The most distinctive feature of this site on CciR was a tyrosine on a helix, with three glutamates following it within two turns. Ring and acid lay side by side, so a binder had both a flat aromatic surface and a cluster of negative charge to work with. CciR is a bacterial regulator of the LuxR type, a family known for its part in quorum sensing. The binder was an antibody Fv, made of a heavy-chain variable domain (VH) and a light-chain one (VL), each numbered sequentially from its own first residue. Structures and binding changes alike were computed by a prediction model; nothing was measured in the lab.

Target, CciR: MAYLISAQFHFELHRLALVPSRRAAHLLTPRQLECLTWVARGKTSAEIGEILGCSRYTVDYHIEEAMEALNIRSRTAAAVHATVQGIIKP
Starting binder, VH then VL: VH: QVQLQQPGAELVKPGASVKLSCKASGYTSDVDAMHWVKQRPGRGLEWIGRIDLDTGRPAYNEKFKSKATLTVDKPSSTAYMALSSLTSADSAVYYCARELFTKEGPPFYWGQGTTLTVSS VL: QAVVTQESALTTSPGETVTLTCRSSTGAVTESHYANWVQEKPDHLFTGLIGGTSNRVPGVPARFSGSLIGDKAALTITGGQTEDEAIYFCALQYGVRSVFGGGTKLTVL

The predicted pose of the binder on its target:
């Protein structure tokens, strides 16, 4: 909690100065945004699948596509980045 | 009733480009991806890349990034692979393989392949 | 770059159980590698068998099963038949990218 709040404040200052970072949300589908939001909330792909009514494999596919679109190698890093940049609101 | 339609053969000259097609029909899914695979005689299978049929976003094997370009025409449900600067090493059978996401996980459905011959 | 390794050839007899394996150069094969098994029969006839490590594609005979055994993915054919003589490829996913193994030629004598 405290780490995410501190990092979010720092990146919100950068976001105000770097408008192009919000354009990455246009590269993500609604389902990809949903999956990343649940990742940011600490859910596993199996748990997300139960929440969204799809298989774990479907969830992993969406997360991997989001990671590729954001050019980020880690699902945790992708969720943190999306949160800090205001792409998702967990 | 998933069906993938590929041309049977293409004959091209070295240095040219070709655009191979793979038309998908039948069952649809929320997540739908098309993979492309190269098979040379006695050399097994090489994954070239995949393209999400909804977003049009491709991902490539690094070996093929400068050789292959994947696109999709959504209205016709047709995926394309363009191969550039062709050499004899590009002579192969090229398969499309459709990944459909179901409750049981992704099944793969394979096309019959296009035999590409690059000959001077 | 990841390398996926399979036995080059295996021989079995009708009614026997045979296990084909699929190893990753990066370490243990896990559920996150989504091991996929495909059968190639003569005239380039490719049929998907198993996806996501253990999920049998609809229509595939029950004698085909997929699993993780030790550090490898495995395709087990329980009570193999002469028609199972084929080349079997596995593919492992690393993020959005897939890598095929070299294929195992299964001979059924």
């Amino acid at each position: 909690m405290a780490y995410l709040i501190s990092a979010q404040f720092h990146f919100e200052l950068h976001r105000l100065a770097l408008v192009p970072s919000r354009r990455a949300a246009h590269l993500l589908t609604p389902r990809q945004l949903e999956c990343l939001t649940w990742v940011a909330r600490g859910k596993t792909s199996a748990e997300i699948g139960e929440i969204l009514g799809c298989s774990r494999y479907t969830v992993d596919y969406h997360i991997e596509e989001a990671m590729e679109a954001l050019n980020i190698r880690s699902r945790t890093a992708a969720a943190v980045h999306a949160t800090v940049q205001g792409i998702i609101k967990p | 009733q998933v069906q993938l339609q590929q041309p049977g053969a293409e004959l091209v000259k070295p240095g040219a480009s070709v655009k191979l097609s793979c038309k998908a029909s039948g069952y649809t899914s929320d997540v739908d991806a098309m993979h492309w695979v190269k098979q040379r005689p006695g050399r097994g299978l090489e994954w070239i890349g995949r393209i999400d049929l909804d977003t049009g976003r491709p991902a490539y094997n690094e070996k093929f990034k400068s050789k292959a370009t994947l696109t999709v025409d959504k209205p016709s449900s047709t995926a394309y692979m363009a191969l550039s600067s062709l050499t004899s090493a590009d002579s192969a059978v090229y398969y499309c393989a459709r990944e459909l996401f179901t409750k049981e996980g992704p099944p793969f459905y394979w096309g019959q392949g296009t035999t590409l011959t690059v000959s001077s | 770059q990841a390398v996926v390794t399979q036995e080059s050839a295996l021989t079995t007899s009708p009614g026997e159980t045979v296990t084909l394996t699929c190893r990753s150069s990066t370490g243990a094969v896990t559920e996150s590698h989504y091991a996929n098994w495909v059968q190639e029969k003569p005239d380039h006839l490719f049929t998907g068998l198993i996806g996501g490590t253990s999920n049998r594609v609809p229509g595939v005979p029950a004698r085909f099963s997929g699993s993780l055994i030790g550090d490898k993915a495995a395709l087990t054919i329980t009570g193999g038949q002469t028609e199972d003589e084929a080349i079997y490829f596995c593919a492992l996913q690393y993020g959005v990218r897939s890598v095929f193994g070299g294929g195992t030629k299964l001979t059924v004598l």

In these sequences the tyrosine is Tyr61 of CciR, and the acids are Glu64, Glu65 and Glu68. Tyr57 sits one turn before Tyr61, and a loop containing Gly53, Cys54 and Ser55 comes just ahead of that. The starting binder could not be placed reliably on this surface, so its contacts cannot be described. It served as the first parent.

It is tyrosine in place of Arg50 in VH whose consequences for binding are reported first: binding was predicted to worsen. Position 50 lies in CDR-H2. The mutation exchanged a long, positively charged side chain for an aromatic one, but neither parent nor mutant had a dependable pose. Losing a positive charge near an acidic site may have hurt, though no contacts could confirm it. The parent was kept.

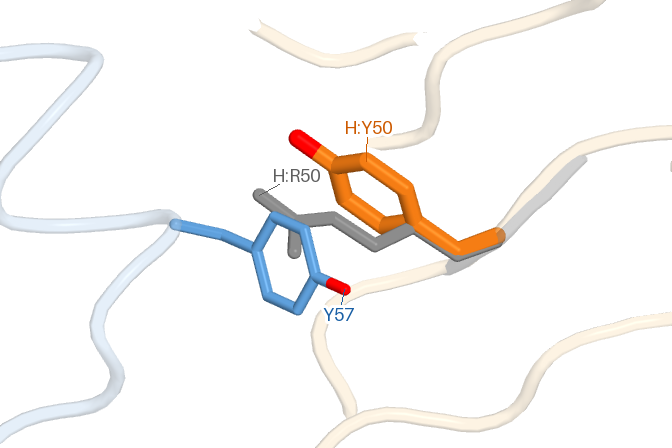
Tyrosine (orange) in place of Arg50 (gray) in VH, with the old binder laid onto the new pose and Tyr57 of CciR in blue. These views use one predicted model apiece and draw its polar contacts as dashes; the text counts only contacts that most of the models share.

With arginines in place of both Gly95 and Val96 in CDR-L3 of VL, the overall complex seemed more tightly bound, by prediction. The new Arg96 lay against Glu64, Glu65 and Glu68 and formed salt bridges with the last two. Arg95 was less comfortably placed, resting against Arg73 of CciR, a residue of like charge. The attraction between Arg96 and the acids probably helped, although the two mutations were not separated. This double mutant became the parent.

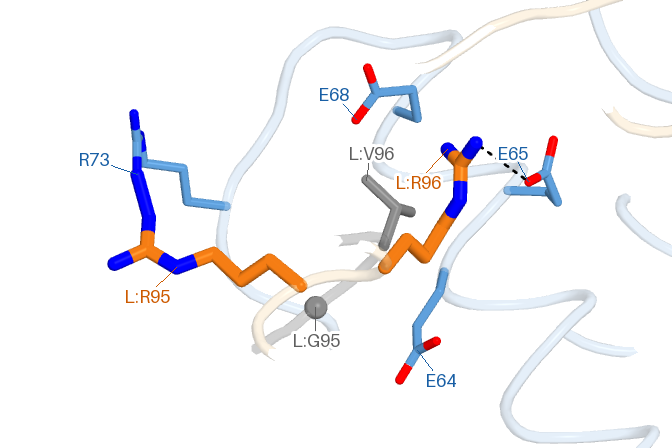
Arginines in place of Gly95 and Val96 in VL, with Glu64, Glu65, Glu68 and Arg73 of CciR drawn.

The variant with asparagine in place of Tyr34 in VL kept its predicted affinity, coming out about level with the parent. In CDR-L1, Tyr34 had rested against Asp60 of CciR. The shorter asparagine gave that up and only grazed Tyr57. The tyrosine's contact was perhaps worth little in this pose. With no gain to carry forward, the parent stayed as it was.

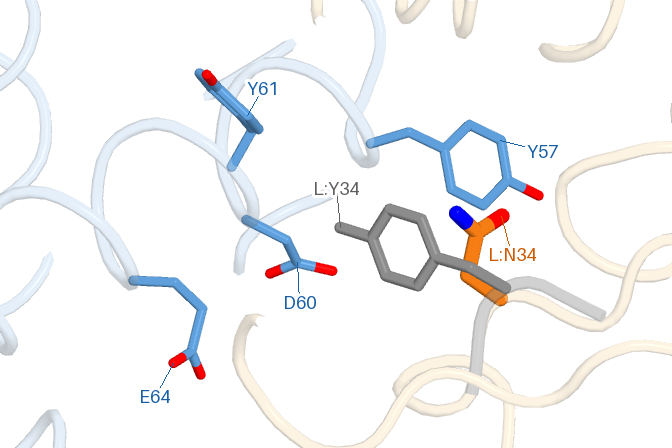
Asparagine in place of Tyr34 in VL, with Tyr57, Asp60, Tyr61 and Glu64 of CciR drawn.

It is a VL pair, threonine in place of Glu31 and glycine in place of Arg96, whose consequences come next: binding was predicted to worsen. Glu31, in CDR-L1, had formed a salt bridge with Arg56 of CciR; threonine kept only a hydrogen bond to it. At position 96, both salt bridges to Glu65 and Glu68 vanished, and glycine had just a slight contact with Glu64. Each mutation removed a charge that faced its opposite, which probably explains the loss, but the shares cannot be divided. The parent was retained.

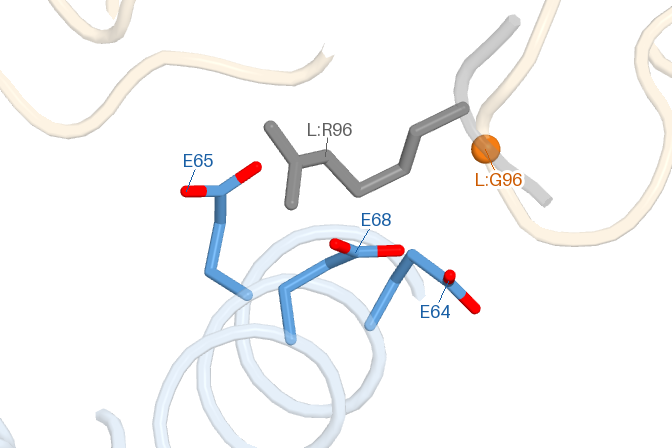
Glycine in place of Arg96 in VL, with Glu64, Glu65 and Glu68 of CciR drawn.

With leucine in place of Ala33 and valine in place of Phe101, both in VH, the overall complex seemed far more tightly bound, according to the model. Position 33 is in CDR-H1, and leucine kept alanine's contact with Tyr61 using a larger greasy side chain. In CDR-H3, Phe101 had touched Tyr57 and Tyr61, whereas Val101 touched Tyr57 and Thr58. Asp52 of VH also drew away from Glu65, relieving a clash of like charges, while Arg97 of VL lost a salt bridge with Glu68. A better match of side-chain size may underlie the gain, but neither mutation can claim it alone. The pair was carried forward as the parent.

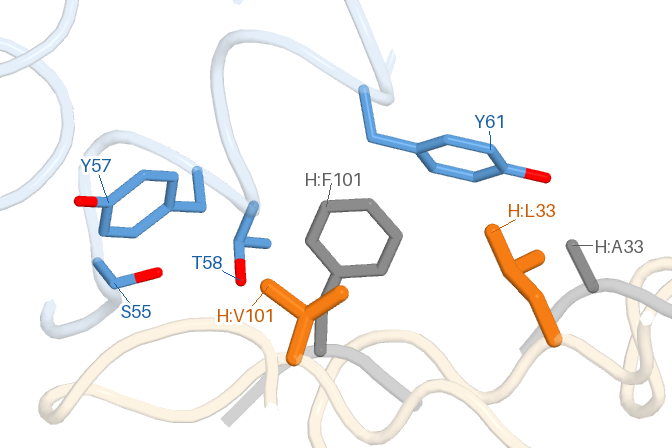
Leucine in place of Ala33 and valine in place of Phe101 in VH, with Ser55, Tyr57, Thr58 and Tyr61 of CciR drawn.

The variant with asparagine in place of Asp30 in VH and glycine in place of Arg95 in VL lost a great deal of affinity, by prediction. In the parent, Asp30 of CDR-H1 lay against Thr58 and hydrogen-bonded to it; Asn30 made only a faint contact there. Arg95, which in this parent formed a salt bridge with Glu64, gave way to a glycine with almost nothing to offer that acid. Loss of charge at both positions is a plausible cause, with the blame left undivided. The parent remained in place.

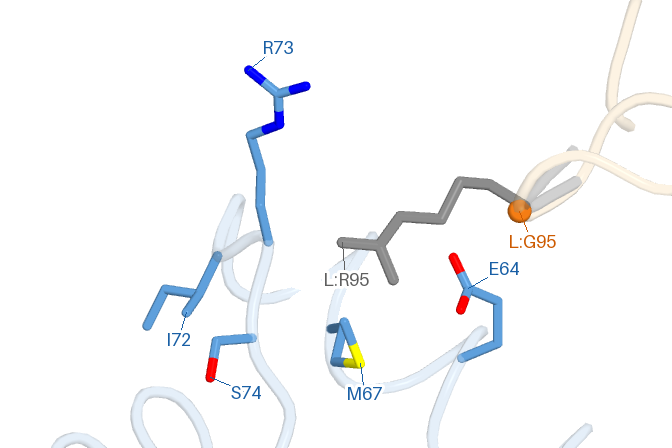
Glycine in place of Arg95 in VL, with Glu64, Met67, Ile72, Arg73 and Ser74 of CciR drawn.

It is phenylalanine in place of Asp52 and isoleucine in place of Gly105, both in VH, whose consequences are reported now: binding was predicted to worsen severely. Asp52, in CDR-H2, had hydrogen-bonded to Tyr61. Phe52 lay against Tyr61 and Glu65 instead, but could not make that bond through its side chain. Gly105, in CDR-H3, had only grazed Tyr57, and Ile105 had no lasting contact with the target. Glu99 of VH picked up a hydrogen bond to Tyr61, while Arg96 of VL lost its salt bridge with Glu65. Swapping a polar partner for a greasy ring probably cost binding, though Ile105 may have contributed. The parent was unchanged.

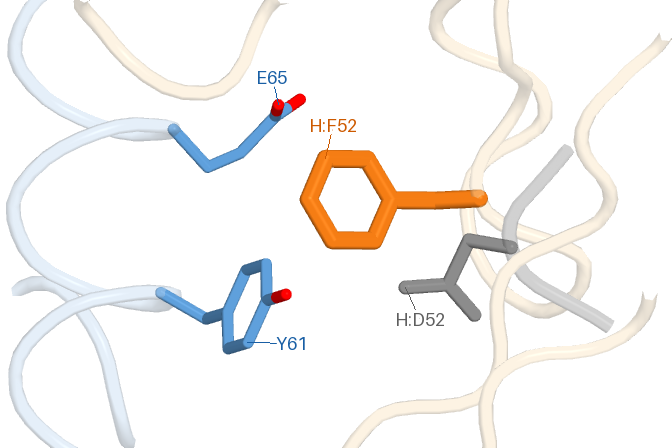
Phenylalanine in place of Asp52 in VH, with Tyr61 and Glu65 of CciR drawn.

With methionine in place of Tyr34 and lysine in place of Arg95, both in VL, the overall complex seemed more loosely bound in the model. Tyr34 had touched Tyr57 and Asp60 and hydrogen-bonded to Asp60; Met34 touched only Tyr57. Lys95 still lay against Glu64, but without the salt bridge arginine had formed, despite carrying the same charge. Elsewhere, the backbone of Thr102 in VH lost a hydrogen bond to Ser55. Fewer polar links probably weakened the interface, with the two mutations left unseparated. The parent was kept.

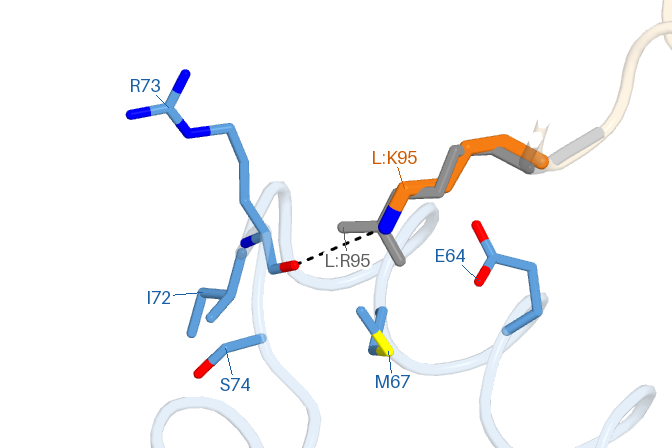
Lysine in place of Arg95 in VL, with Glu64, Met67, Ile72, Arg73 and Ser74 of CciR drawn.

The variant with phenylalanine in place of Lys103 in VH and methionine in place of Arg96 in VL lost affinity, by prediction. Lys103, in CDR-H3, had brushed the loop at Gly53, Cys54 and Ser55; Phe103 brushed only Ser55. Met96 spread across Tyr57, Asp60, Tyr61 and Glu64, yet gave up arginine's salt bridges to Glu65 and Glu68. New contacts by Glu99 of VH with Tyr57 did not make up the difference. More greasy contact was probably a poor exchange for charge pairing beside these acids, though Phe103 may have played a part. The parent stood.

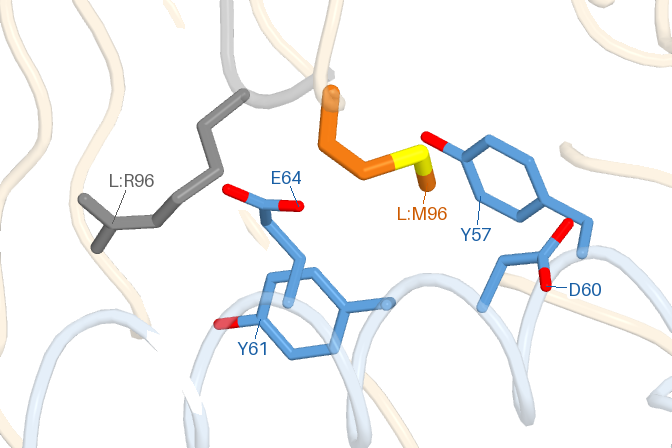
Methionine in place of Arg96 in VL, with the old binder laid onto the new pose and Tyr57, Asp60, Tyr61 and Glu64 of CciR drawn.

It is phenylalanine in place of Asp30 in VH whose consequences follow: binding was predicted to worsen severely. Asp30 had held Thr58 through a hydrogen bond and close contact. Phe30 lost both and only skimmed Gly53. A large, nonpolar ring probably could not replace the small, charged aspartate, and here no second mutation clouded the comparison. The parent was retained.

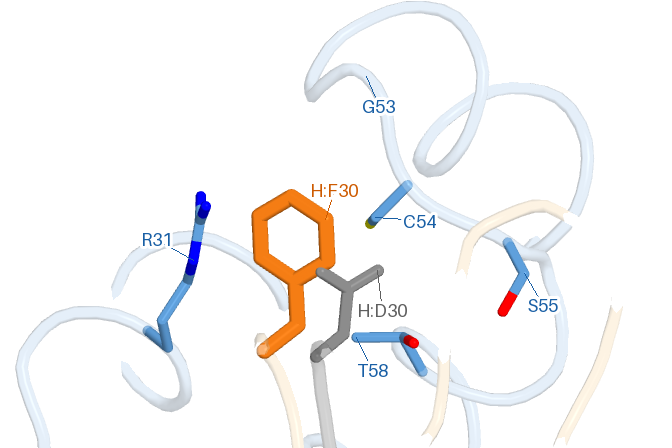
Phenylalanine in place of Asp30 in VH, with Arg31, Gly53, Cys54, Ser55 and Thr58 of CciR drawn.

With tyrosine in place of Leu33 in VH, the overall complex seemed far more loosely bound, on the model's reckoning. Tyr33 kept leucine's contact with Tyr61 and added a hydrogen bond to Glu65. Around it, however, Asp52 lost its hydrogen bond to Tyr61 and came near the like-charged Glu65, and Tyr34 of VL let go of Asp60. The bulkier ring may have disturbed its neighbors, making the local gain a bad bargain. The parent stayed.

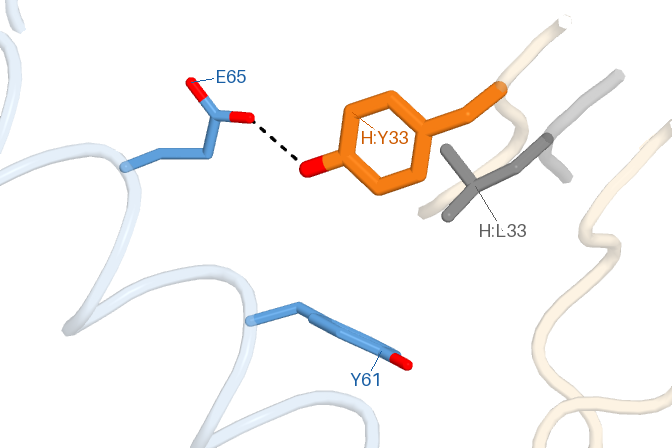
Tyrosine in place of Leu33 in VH, with Tyr61 and Glu65 of CciR drawn.

The variant with asparagine in place of Asp30 and valine in place of Arg50, both in VH, lost a great deal of predicted affinity. Asp30 had bonded to Thr58, and Arg50 had formed a salt bridge with Glu65. The mutant no longer had a dependable pose, so its new contacts cannot be read. Removing two charged side chains that both engaged the target probably undermined the interface, but their effects were not isolated. The parent was unchanged.

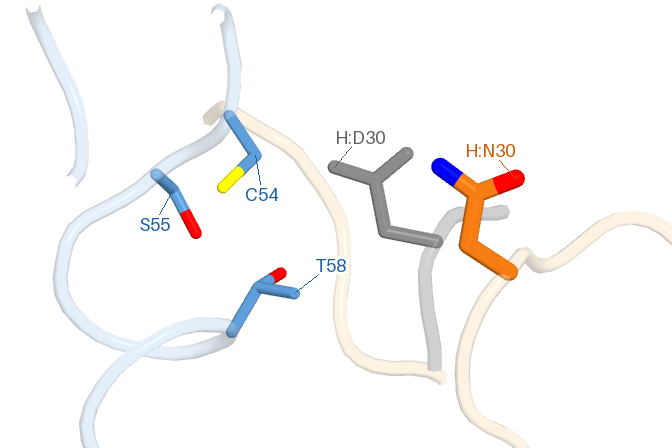
Asparagine in place of Asp30 in VH, with Cys54, Ser55 and Thr58 of CciR drawn.

It is leucine in place of Asp52 in VH whose consequences are taken up here: binding was predicted to worsen severely. The aspartate's hydrogen bond to Tyr61 disappeared, and Leu52 made only slight contact with Glu65. A new salt bridge between Arg97 of VL and Glu68 did not compensate. This single mutation suggests that a polar side chain mattered at position 52. The parent was kept.

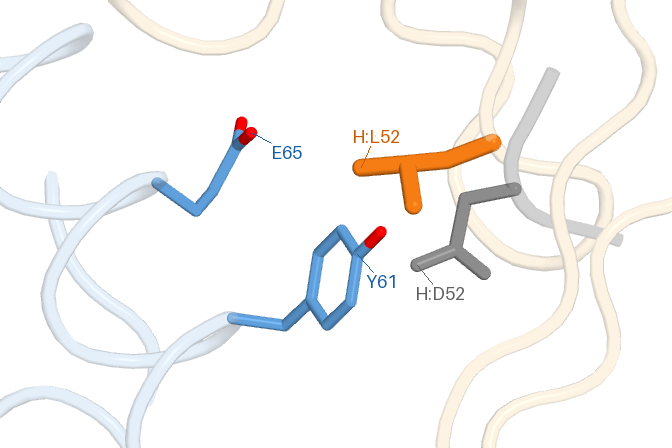
Leucine in place of Asp52 in VH, with Tyr61 and Glu65 of CciR drawn.

With valine in place of Arg96 in VL, the overall complex seemed more loosely bound, by prediction. Val96 still touched Glu64 and Glu68, but the salt bridges to Glu65 and Glu68 were gone. Arg97 beside it took up a salt bridge with Glu68, while Glu31 lost its own with Arg56. Valine carries no charge to offer the acids, which probably accounts for the drop. The parent remained.

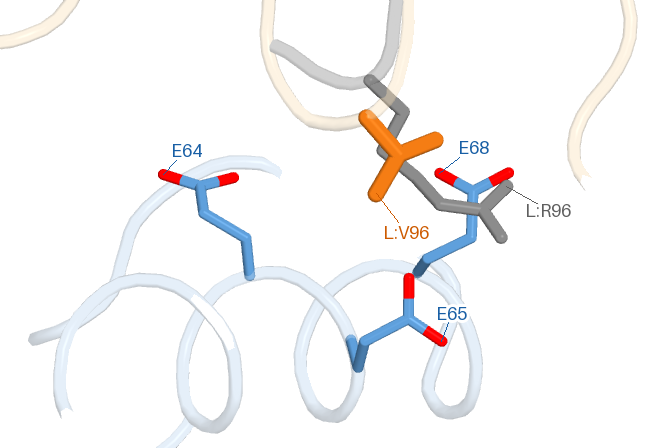
Valine in place of Arg96 in VL, with Glu64, Glu65 and Glu68 of CciR drawn.

The variant with valine in place of Pro107 in VH gained affinity, by prediction. Neither side chain at this CDR-H3 position had a lasting contact with CciR. Elsewhere, Asp30 gained a salt bridge with Arg31 and both contact and a hydrogen bond with His62, while the Thr102 backbone lost its bond to Ser55 and Asn55 of VL lost one to Tyr57. The contacts do not show how position 107 brought this about. The mutant became the parent.

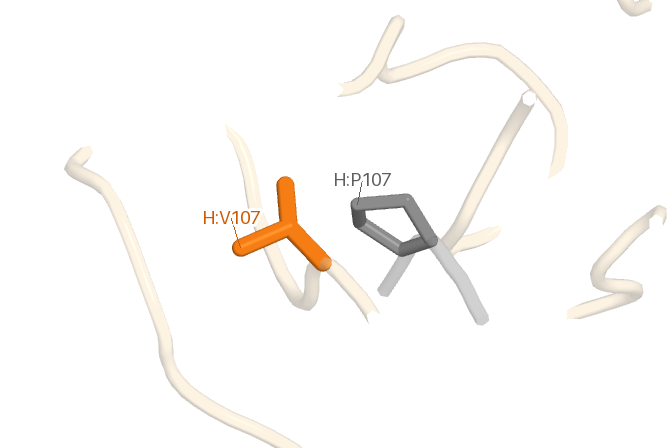
Valine in place of Pro107 in VH, with no target residue close enough to be drawn.

It is phenylalanine in place of Leu33 together with asparagine in place of Asp52, both in VH, whose consequences are described next: binding was predicted to worsen severely. Phe33 touched Tyr61 and Glu65, and Asn52 hydrogen-bonded to Glu65 rather than Tyr61. The whole binder shifted: Glu99 moved from Tyr57 to Tyr61, and Asp30 left His62. A larger ring and a lost charge may together have upset the arrangement, but this pair cannot say which mattered more. The parent was retained.

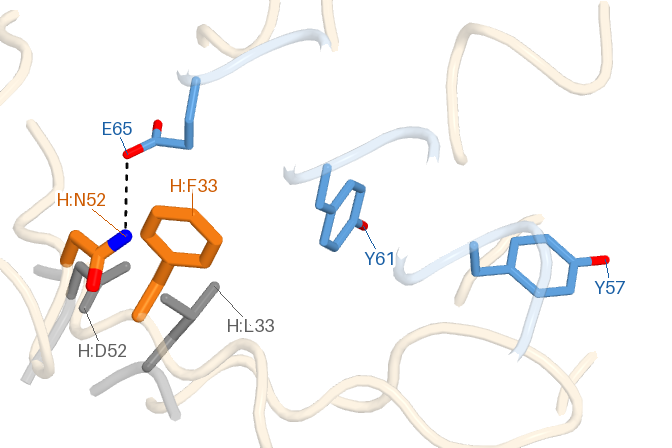
Phenylalanine in place of Leu33 and asparagine in place of Asp52 in VH, with Tyr57, Tyr61 and Glu65 of CciR drawn.

With phenylalanine alone in place of Leu33 in VH, the overall complex seemed far more loosely bound in the model. Phe33 still lay against Tyr61, but Asp30 lost its contacts with Thr58 and His62, and Asp52 came close to Glu65, like charge to like. The ring's extra bulk probably disturbed the residues around it. The parent stood.

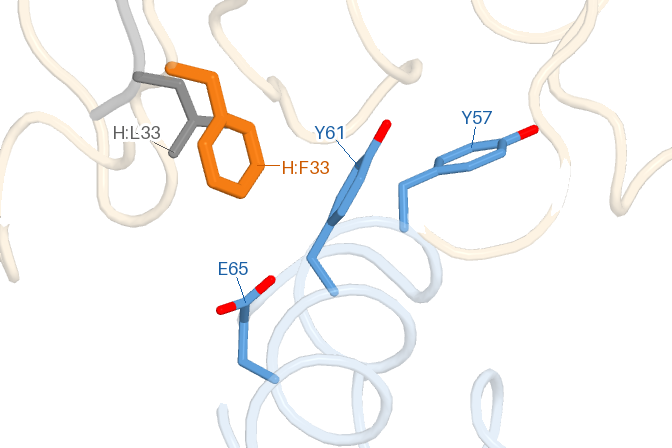
Phenylalanine in place of Leu33 in VH, with Tyr57, Tyr61 and Glu65 of CciR drawn.

The overall best was therefore the mutant carrying Leu33, Val101 and Val107 in VH and Arg95 and Arg96 in VL. It was predicted to bind far better than the starting binder, with a confidently modelled interface.

Best binder, VH then VL: VH: QVQLQQPGAELVKPGASVKLSCKASGYTSDVDLMHWVKQRPGRGLEWIGRIDLDTGRPAYNEKFKSKATLTVDKPSSTAYMALSSLTSADSAVYYCARELVTKEGPVFYWGQGTTLTVSS VL: QAVVTQESALTTSPGETVTLTCRSSTGAVTESHYANWVQEKPDHLFTGLIGGTSNRVPGVPARFSGSLIGDKAALTITGGQTEDEAIYFCALQYRRRSVFGGGTKLTVL

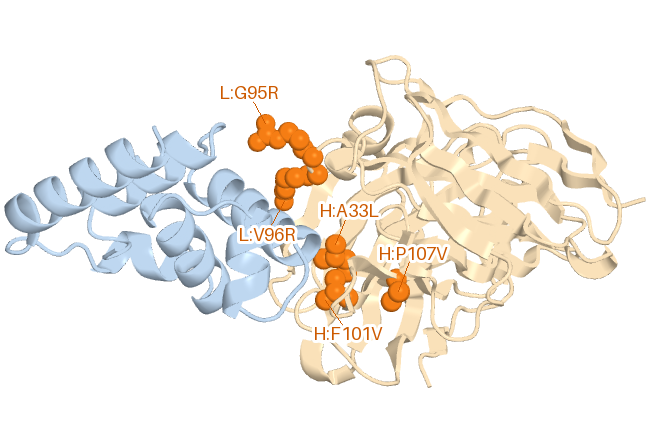
The whole complex, with CciR in pale blue, the binder in pale orange and the side chains that differ from the start as orange spheres.

The predictions favor a binder that meets this target's charges with opposite ones and its tyrosines with side chains of modest size. In VL, position 96 wants arginine for Glu65 and Glu68: valine alone was worse, and glycine and methionine were worse in company. Arginine also looks suitable at 95, facing Glu64, though glycine and lysine were tried there only alongside other mutations. Arg50 of VH, paired with Glu65, appears worth keeping, with the same kind of doubt about valine.

In VH, position 30 wants aspartate, which reaches Thr58, His62 and Arg31; phenylalanine failed there alone, and asparagine only in pairs. Position 52 also wants aspartate, bonded to Tyr61, since leucine alone was much worse. Position 33 favors leucine against Tyr61, and both larger rings, phenylalanine and tyrosine, should be avoided. Position 34 of VL is less settled: asparagine made little difference in an early parent, and methionine was tested only with a partner. The gain from Val107 is a reminder that a residue can matter in the predictions without touching the target.